Mutating a nanobody against a DUF5753 domain-containing protein

The target is a DUF5753 domain-containing protein from Streptomycetaceae, and the sequence here may be just one domain of it. The site combines a largely acidic loop with neighboring helices that offer both hydrophobic and charged side chains. The binder is a 124-residue nanobody (VHH). Every structure and binding effect below comes from a prediction, not from a lab experiment.

Target sequence: MDRGRSLEELERDRWQAPLPDATYLIATAHALRSRPVGSLTVENLRLLIGQDIGLPVLLPLAVEVLRDNPLAEGDMYEGDLLRVVLTRNPAVWSTCPELARQLTFIVGGLSGLSSDLRSTVERFVGAVQNS

Starting nanobody: QVKLEESGGGLVQAGGSLRLSCAASERIPDHYLMAWFRQAPGAEREFVAVIGLKKDKTYYADSVKGRFTISRDNAKVTVYLQMNNLKREDTAVYFCAVKTGDIYDYGEDDAGYWGQGTQVTVSS

Folding the sequences together gives this model.
């Protein structure tokens, strides 16, 4: 994919401008959709993916980040990108089974996770295996 | 089940200060958020401030930025709201909540636990 292009361009979908009193979350999501996808930070990916925005484009990019650093940290905590990726609706993974395999491999190599993140990983692996 | 207990409300003159506390009955997992909301008479409940439980990342409603400070005692499961330069518009019942979701999402939709509230009244 062309990482110099925005989600707006790649999806061929131009959103209307947000309302003047839009929350920070909504205003930021709108602004990020017009940024080159190659320029999106860990926090940008965490925010957009958590809102189910641009998943076909952004999940491959997030998996690249997580392959390099599985505990990559946005604005919230260590591993917040991983958590938001692993908690997508399981139906998402049936449309991109290669990404689900890569994520399973990535999380299979992890140790020392907090109990909450470990539980999230276990639920993800179980959901992917039962499909 | 988590129980939340707010304290520190009361009557204060405009320009004055109050400090609210919220004590949780048990440890809250660190991917959750703790937030303050408030409800004035006849109004909808509105977001005031939020703090992340791992990094103490904070976020504020525009109406309170620069005047209110949310903080947490790392030795205790207690969240505070320091309210300075209080205005008559700040008169409300203040609620503590545990919520999930994005720290930048002001909604109360993903708040799972609420305190009973503490009254703050600002007089002229």
């Amino acid at each position: 994919m062309d990482r110099g292009r925005s989600l707006e361009e790649l999806e061929r979908d131009r959103w209307q401008a947000p309302l003047p009193d839009a929350t920070y979350l909504i205003a930021t999501a709108h602004a990020l959709r017009s940024r080159p996808v190659g320029s999106l930070t860990v926090e940008n990916l965490r925010l957009l993916i958590g809102q189910d925005i641009g998943l076909p484009v952004l999940l491959p990019l997030a998996v690249e980040v997580l392959r390099d650093n599985p505990l990559a940290e946005g604005d919230m905590y260590e591993g917040d990108l991983l958590r938001v990726v692993l908690t997508r609706n399981p139906a998402v993974w049936s449309t991109c089974p290669e990404l689900a395999r890569q994520l399973t491999f990535i999380v299979g190599g992890l140790s020392g996770l907090s109990s909450d993140l470990r539980s999230t990983v276990e639920r993800f692996v179980g959901a992917v295996q039962n499909s | 089940q988590v129980k939340l207990e707010e304290s520190g409300g009361g009557l204060v003159q405009a320009g004055g200060s109050l400090r609210l506390s919220c004590a949780a009955s048990e440890r809250i997992p660190d991917h959750y958020l703790m937030a303050w909301f408030r409800q004035a008479p006849g109004a909808e409940r509105e977001f005031v401030a939020v703090i992340g439980l791992k990094k103490d990342k904070t976020y504020y409603a525009d109406s309170v930025k620069g005047r209110f400070t949310i903080s947490r005692d790392n030795a205790k499961v207690t969240v505070y709201l320091q309210m300075n330069n209080l205005k008559r518009e700040d008169t409300a019942v203040y609620f503590c909540a545990v919520k999930t979701g994005d720290i930048y999402d002001y909604g109360e939709d993903d708040a799972g636990y609420w305190g009973q509230g503490t009254q703050v009244t600002v007089s002229s």

Numbering runs sequentially along each chain, without an antibody scheme. The target's loop stretch is E73, G74, D75, M76, Y77 and E78. Its helices supply Y24, L25, E43, R46, L47, Q51, R83 and D116, and T23 sits in a loop just before Y24.

In the starting model, the nanobody's CDR1 rests P29 on target D116, while H31 touches Y77, R83 and D116 and hydrogen bonds to R83. In CDR2, K54 lies on target Y77, K55 forms a salt bridge with E73, and Y59 meets Y24. In CDR3, D102 pairs with target R46, Y104 touches Y24 and L25 and hydrogen bonds to D75, D105 touches L25, and Y106 lies on T23 with a hydrogen bond to the Y24 backbone. At each step a script mutates the incumbent, meaning the best design so far, and the variant is compared with it. All mutations are in the nanobody.

1. K54R+K55R+D102W is predicted to bind much more loosely than the starting design, which stays the incumbent. The variant has no reliable pose, so only the old contacts can guide us. The two arginines keep CDR2 positive, though with bulkier tips beside target Y77 and E73. Tryptophan at 102 removes the acid that paired with target R46. That lost salt bridge is a reasonable suspect, but three simultaneous mutations leave the blame unassigned.

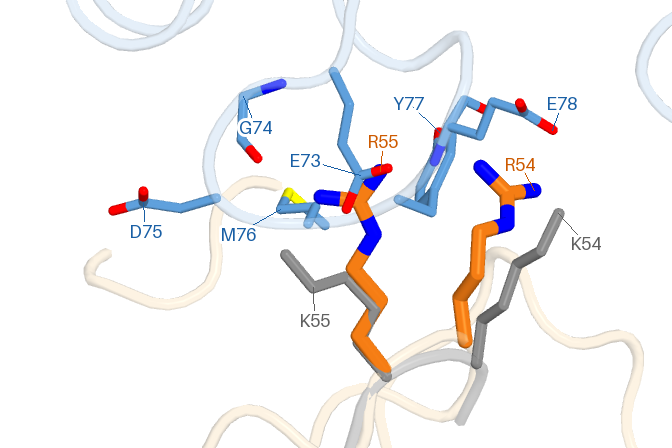
K54R and K55R near target E73 through E78, with the variant laid onto the earlier pose; in close-ups, old side chains are gray, new ones orange and target residues blue. Throughout, dashed lines are the polar contacts of just the one model drawn; the description keeps to bonds found in a majority of the models.

2. D102E outperforms the incumbent by a wide margin in the prediction and takes its place. Glutamate keeps the CDR3 salt bridge to target R46 and adds contact with L25. The extra methylene probably lets it reach the arginine while lying against the leucine. CDR2 gains as well: K55 now touches target D75 and hydrogen bonds to the G74 backbone, and K57 forms a salt bridge with D75. The gain comes despite losing the hydrogen bond from Y104 to target D75 and the packing of D105 on L25.

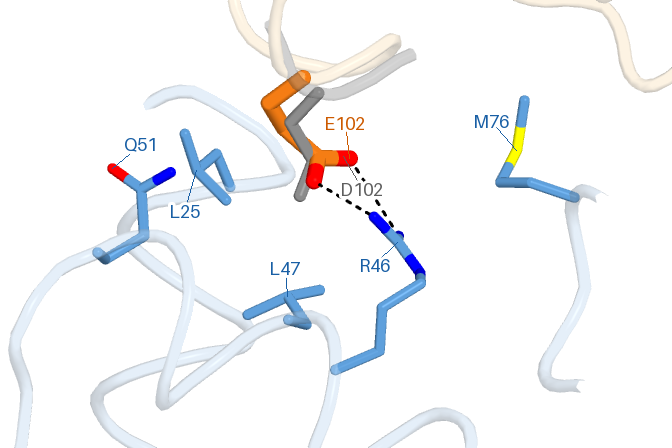
D102E with target L25, R46, L47, Q51 and M76.

3. Y104F+D105S+Y106P comes out strongly unfavorable for predicted binding and is dropped. In the incumbent's CDR3, Y104 sits against target Y24, L25 and L47, D105 only grazes L25, and Y106 rests on T23. The mutations remove a hydroxyl, a charge and an aromatic ring, and proline also restricts the backbone. A change in loop shape could be responsible, but the model cannot place this variant with confidence and the three effects cannot be separated.

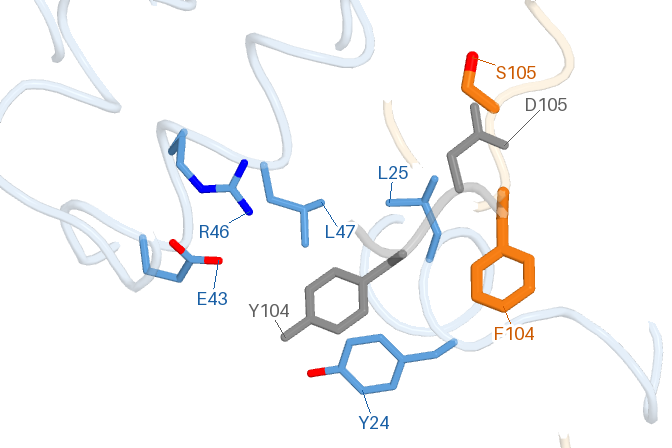
Y104F and D105S near target Y24, L25, E43, R46 and L47, with the variant laid onto the earlier pose.

4. K54S is expected to loosen binding considerably, so the incumbent stands. Serine still touches target Y77, as lysine did. The losses are elsewhere in CDR2, where K55 no longer packs against target D75 and K57 leaves M76. In this background, shortening the side chain and removing its charge may change how CDR2 sits on the acidic loop.

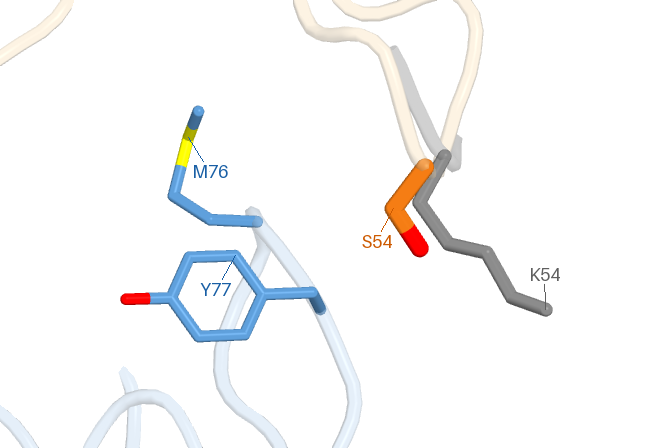
K54S with target M76 and Y77.

5. I103P falls far short of the incumbent in the prediction and is discarded. I103, in CDR3, lies against target M76, a natural pairing of two hydrophobic side chains. The proline variant yields no dependable pose. Proline has less reach and no backbone NH, so it may both give up the methionine contact and distort the loop next to E102.

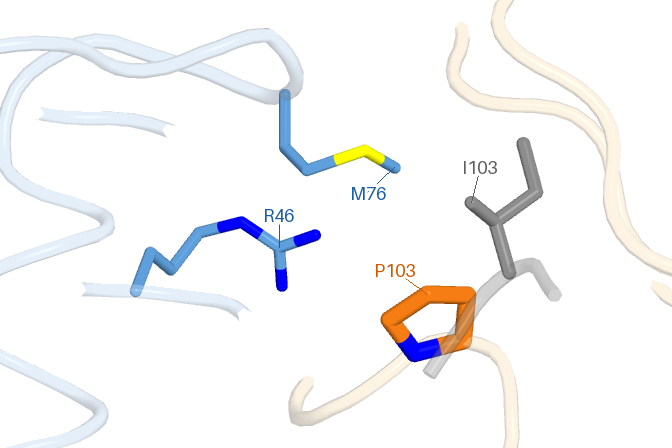
I103P with target R46 and M76.

6. K57D+Y59I+E102V has a strongly unfavorable computed effect and is not kept. Before mutation, K57 pairs with target D75 and touches M76, Y59 rests on Y24, and E102 bridges to R46 while touching L25. The new set puts an acid where a lysine faced an acid, removes an aromatic ring, and takes away the partner of R46. Any of these could hurt, and with no trustworthy pose none can be singled out.

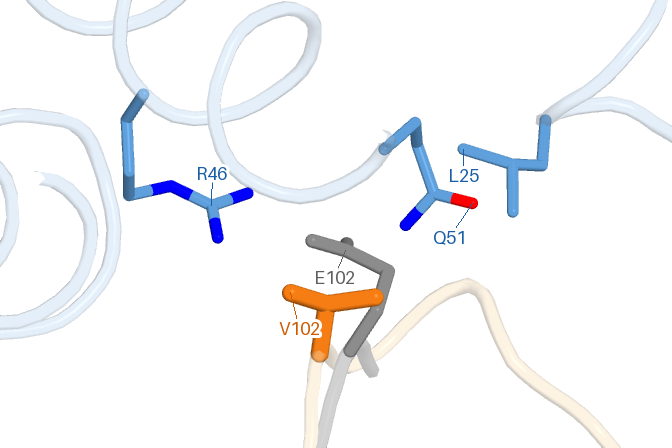
E102V near target L25, R46 and Q51, with the variant laid onto the earlier pose.

7. K57R is predicted to bind far more loosely, leaving the incumbent unchanged. Arginine retains the charge that lets this CDR2 position pair with target D75, yet the variant finds no convincing pose. Charge alone is apparently not enough. Perhaps lysine's slim chain and compact tip fit between target D75 and M76 where a broad guanidinium group does not.

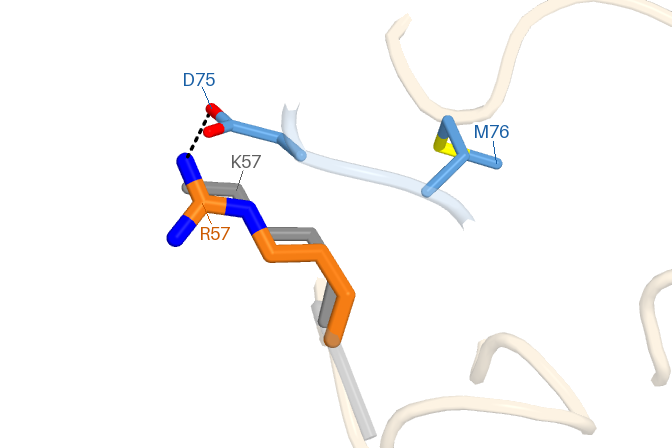
K57R with target D75 and M76.

8. Y106E outperforms the incumbent in the prediction and is carried forward along with D102E. The tyrosine rested against target T23, whereas the glutamate only brushes it, and no new interaction appears. The contacts do not explain the gain, but they do suggest that this CDR3 position can do without an aromatic ring.

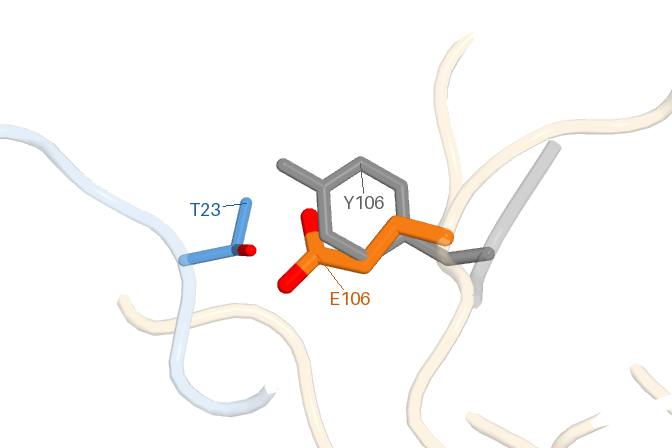
Y106E with target T23.

9. K55E is computed to be highly unfavorable for binding and is dropped. In the incumbent, this CDR2 lysine touches target E73, D75 and M76, forms a salt bridge with E73 and hydrogen bonds to the G74 backbone. Glutamate cannot donate that hydrogen bond and would bring negative charge to an already acidic loop. That fits the absence of a reliable pose.

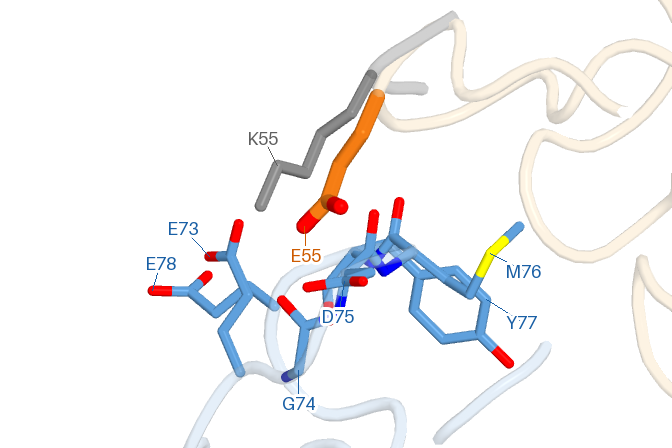
K55E near target E73 through E78, with the variant laid onto the earlier pose.

10. I103V gives much looser predicted binding, and isoleucine stays. The difference is a single carbon, but the valine loses contact with target M76 and makes only glancing contact with L25. Taken with the proline in step 5, this suggests that position 103 needs enough hydrophobic reach to meet the methionine.

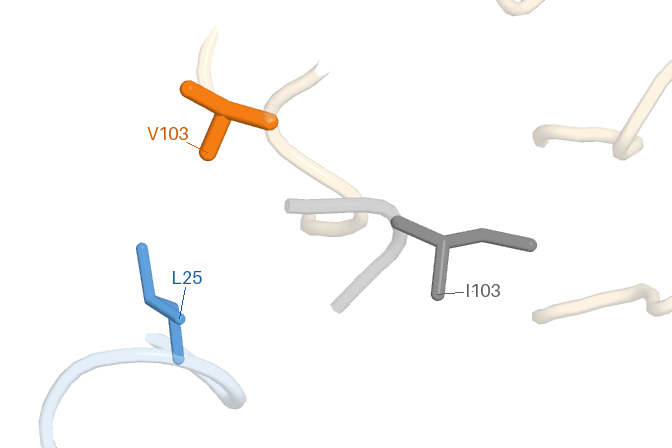
I103V with target L25, the old binder laid onto the new pose.

11. P29I badly underperforms the incumbent in the model and is not kept. P29, in CDR1, rests on target D116, and the isoleucine variant cannot be placed with confidence. A branched hydrophobic group is a poor neighbor for a carboxylate. Losing proline may also relax a backbone shape that CDR1 depends on.

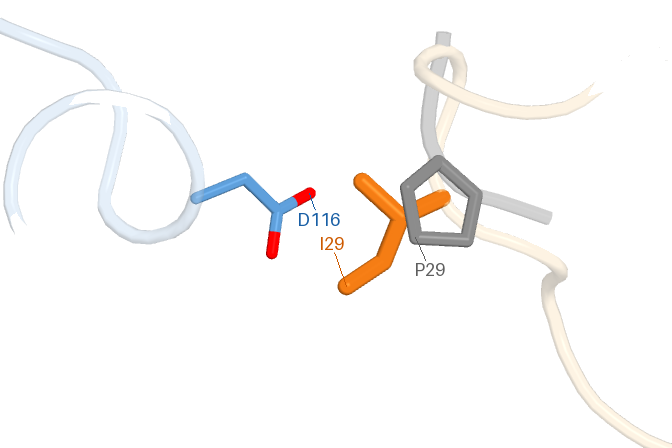
P29I near target D116, with the variant laid onto the earlier pose.

12. P29S is unfavorable for predicted binding, though less severely than P29I, and proline stays. Serine makes no consistent contact with the target. H31 also comes off target Y77, and K55 loses both its G74 backbone hydrogen bond and its packing on D75. Y104 regains its hydrogen bond to target D75, which is not enough to compensate. Since a polar and a hydrophobic replacement both do worse, proline's rigidity is probably what counts.

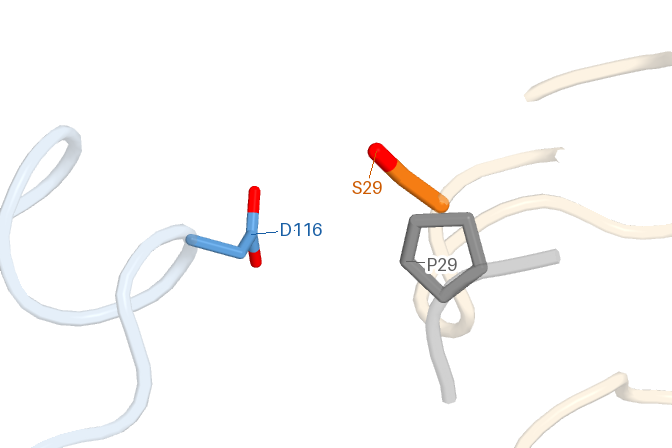
P29S with target D116.

13. Y59N is expected to bind much more loosely and is discarded. Y59 in CDR2 lies against target Y24, and the asparagine variant has no dependable pose. A short amide offers little of a tyrosine's flat surface, so the loss of ring packing is the likely cause. Step 6, which included isoleucine here, is consistent with that reading.

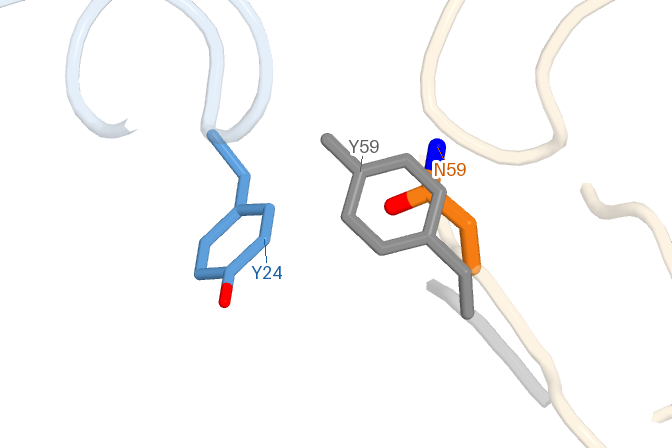
Y59N with target Y24.

14. K55W trails the incumbent by a long way in the prediction, so lysine remains. The model again settles on no reliable pose. Tryptophan avoids the repulsion that glutamate would bring, but it cannot form the salt bridge to target E73, and its rigid bulk is unlikely to reproduce the hydrogen bond to G74. Together, the two single mutations point to a need for a slender, positive side chain.

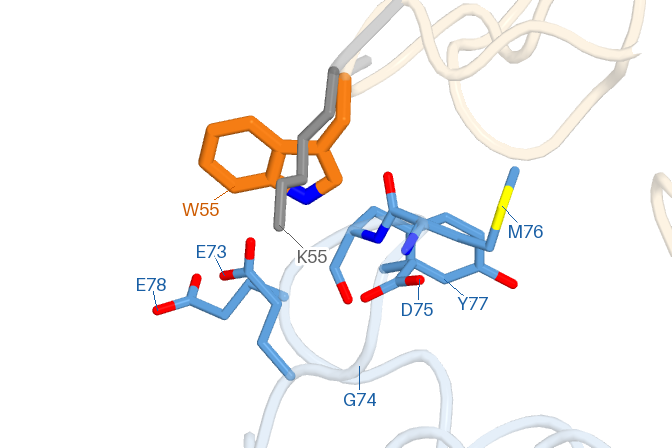
K55W near target E73 through E78, with the variant laid onto the earlier pose.

15. L33F+K54S+T100S is strongly favorable for predicted binding and becomes the incumbent. In CDR1, L33 hardly reached target M76, while F33 packs against it, and aromatic rings are good partners for methionine. S54 keeps the contact with target Y77, and CDR3 position 100 has no consistent target contact before or after. Y104 now packs against target D75 and hydrogen bonds to it, but leaves L47, and K57 leaves M76. Recall that K54S alone did far worse in step 4, where K57 also left M76. F33 may make up for that loss, but no variant isolates it and the background now includes Y106E, so the credit belongs to the set.

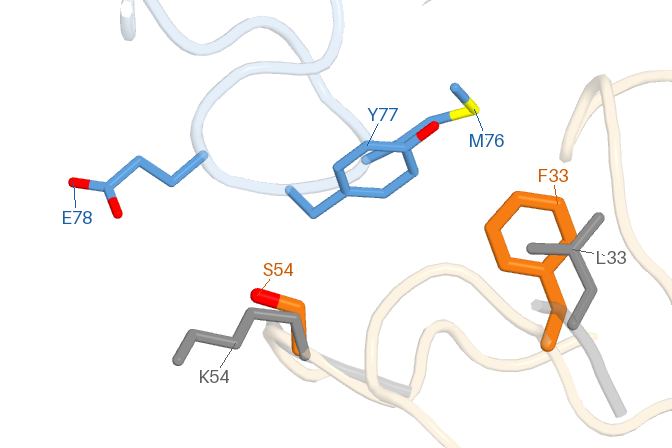
L33F and K54S with target M76, Y77 and E78.

16. I103L+Y104K+E106F is predicted to bind far more loosely, and the incumbent holds. L103 still meets target M76. K104 touches only Y24, giving up the tyrosine's contacts with L25 and D75, including the hydrogen bond. F106 does not hold the contact with target T23 that E106 makes in the incumbent. The pose shifts, bringing E102 close to the like-charged target E43. H31 loses its packing and hydrogen bond with target D116, and K55 loses its bond to G74. D105 gains packing and a backbone hydrogen bond with target Y24, without rescuing the design. Y104K is a plausible culprit, though it is not tested alone.

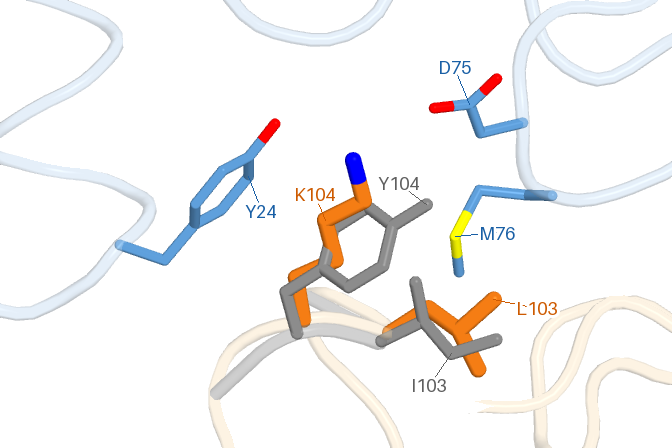
I103L and Y104K with target Y24, D75 and M76, the old binder laid onto the new pose.

The best design overall is the one from step 15, carrying L33F+K54S+T100S+D102E+Y106E. It is predicted to bind far better than the starting nanobody, and its modelled interface is confident.

Final nanobody: QVKLEESGGGLVQAGGSLRLSCAASERIPDHYFMAWFRQAPGAEREFVAVIGLSKDKTYYADSVKGRFTISRDNAKVTVYLQMNNLKREDTAVYFCAVKSGEIYDEGEDDAGYWGQGTQVTVSS

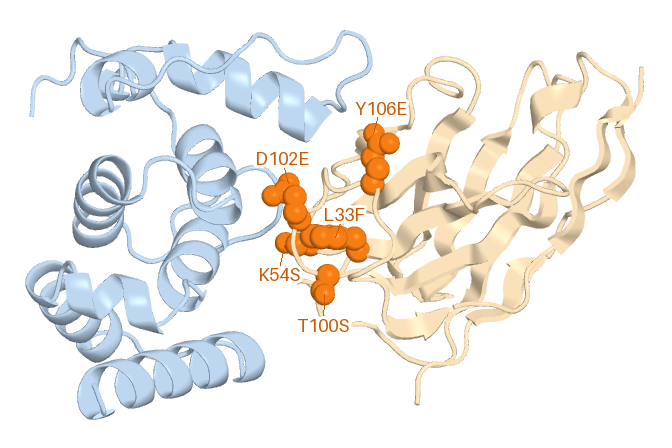
The whole final complex, with the target pale blue, the nanobody pale orange and side chains that differ from the start as orange spheres.

So what does this target want? On its acidic loop, the predictions favor two lysines from CDR2: K55 for target E73 and the G74 backbone, and K57 for D75. Target M76 is best served by hydrophobic side chains with enough reach, here I103 and F33, the latter tested only in combination. On the helical side, the models favor glutamate at binder position 102, pairing with target R46 while touching L25. They also retain tyrosines at 59 and 104 against target Y24, with Y104 reaching L25 and D75 as well. In CDR1, H31 spans target Y77, R83 and D116 and hydrogen bonds to D116, although it is never mutated, and proline is preferred at 29, probably for loop shape. Glutamate beats tyrosine at 106, beside target T23, for reasons the contacts leave open.

The predictions argue against an acid or a bulky aromatic at 55, arginine at 57, a short polar residue at 59, and a shorter side chain at 103. Serine at 54 is favored only in the company of the other final mutations. Even conservative swaps need checking on this surface, since D102E, K57R and I103V each move predicted binding a long way.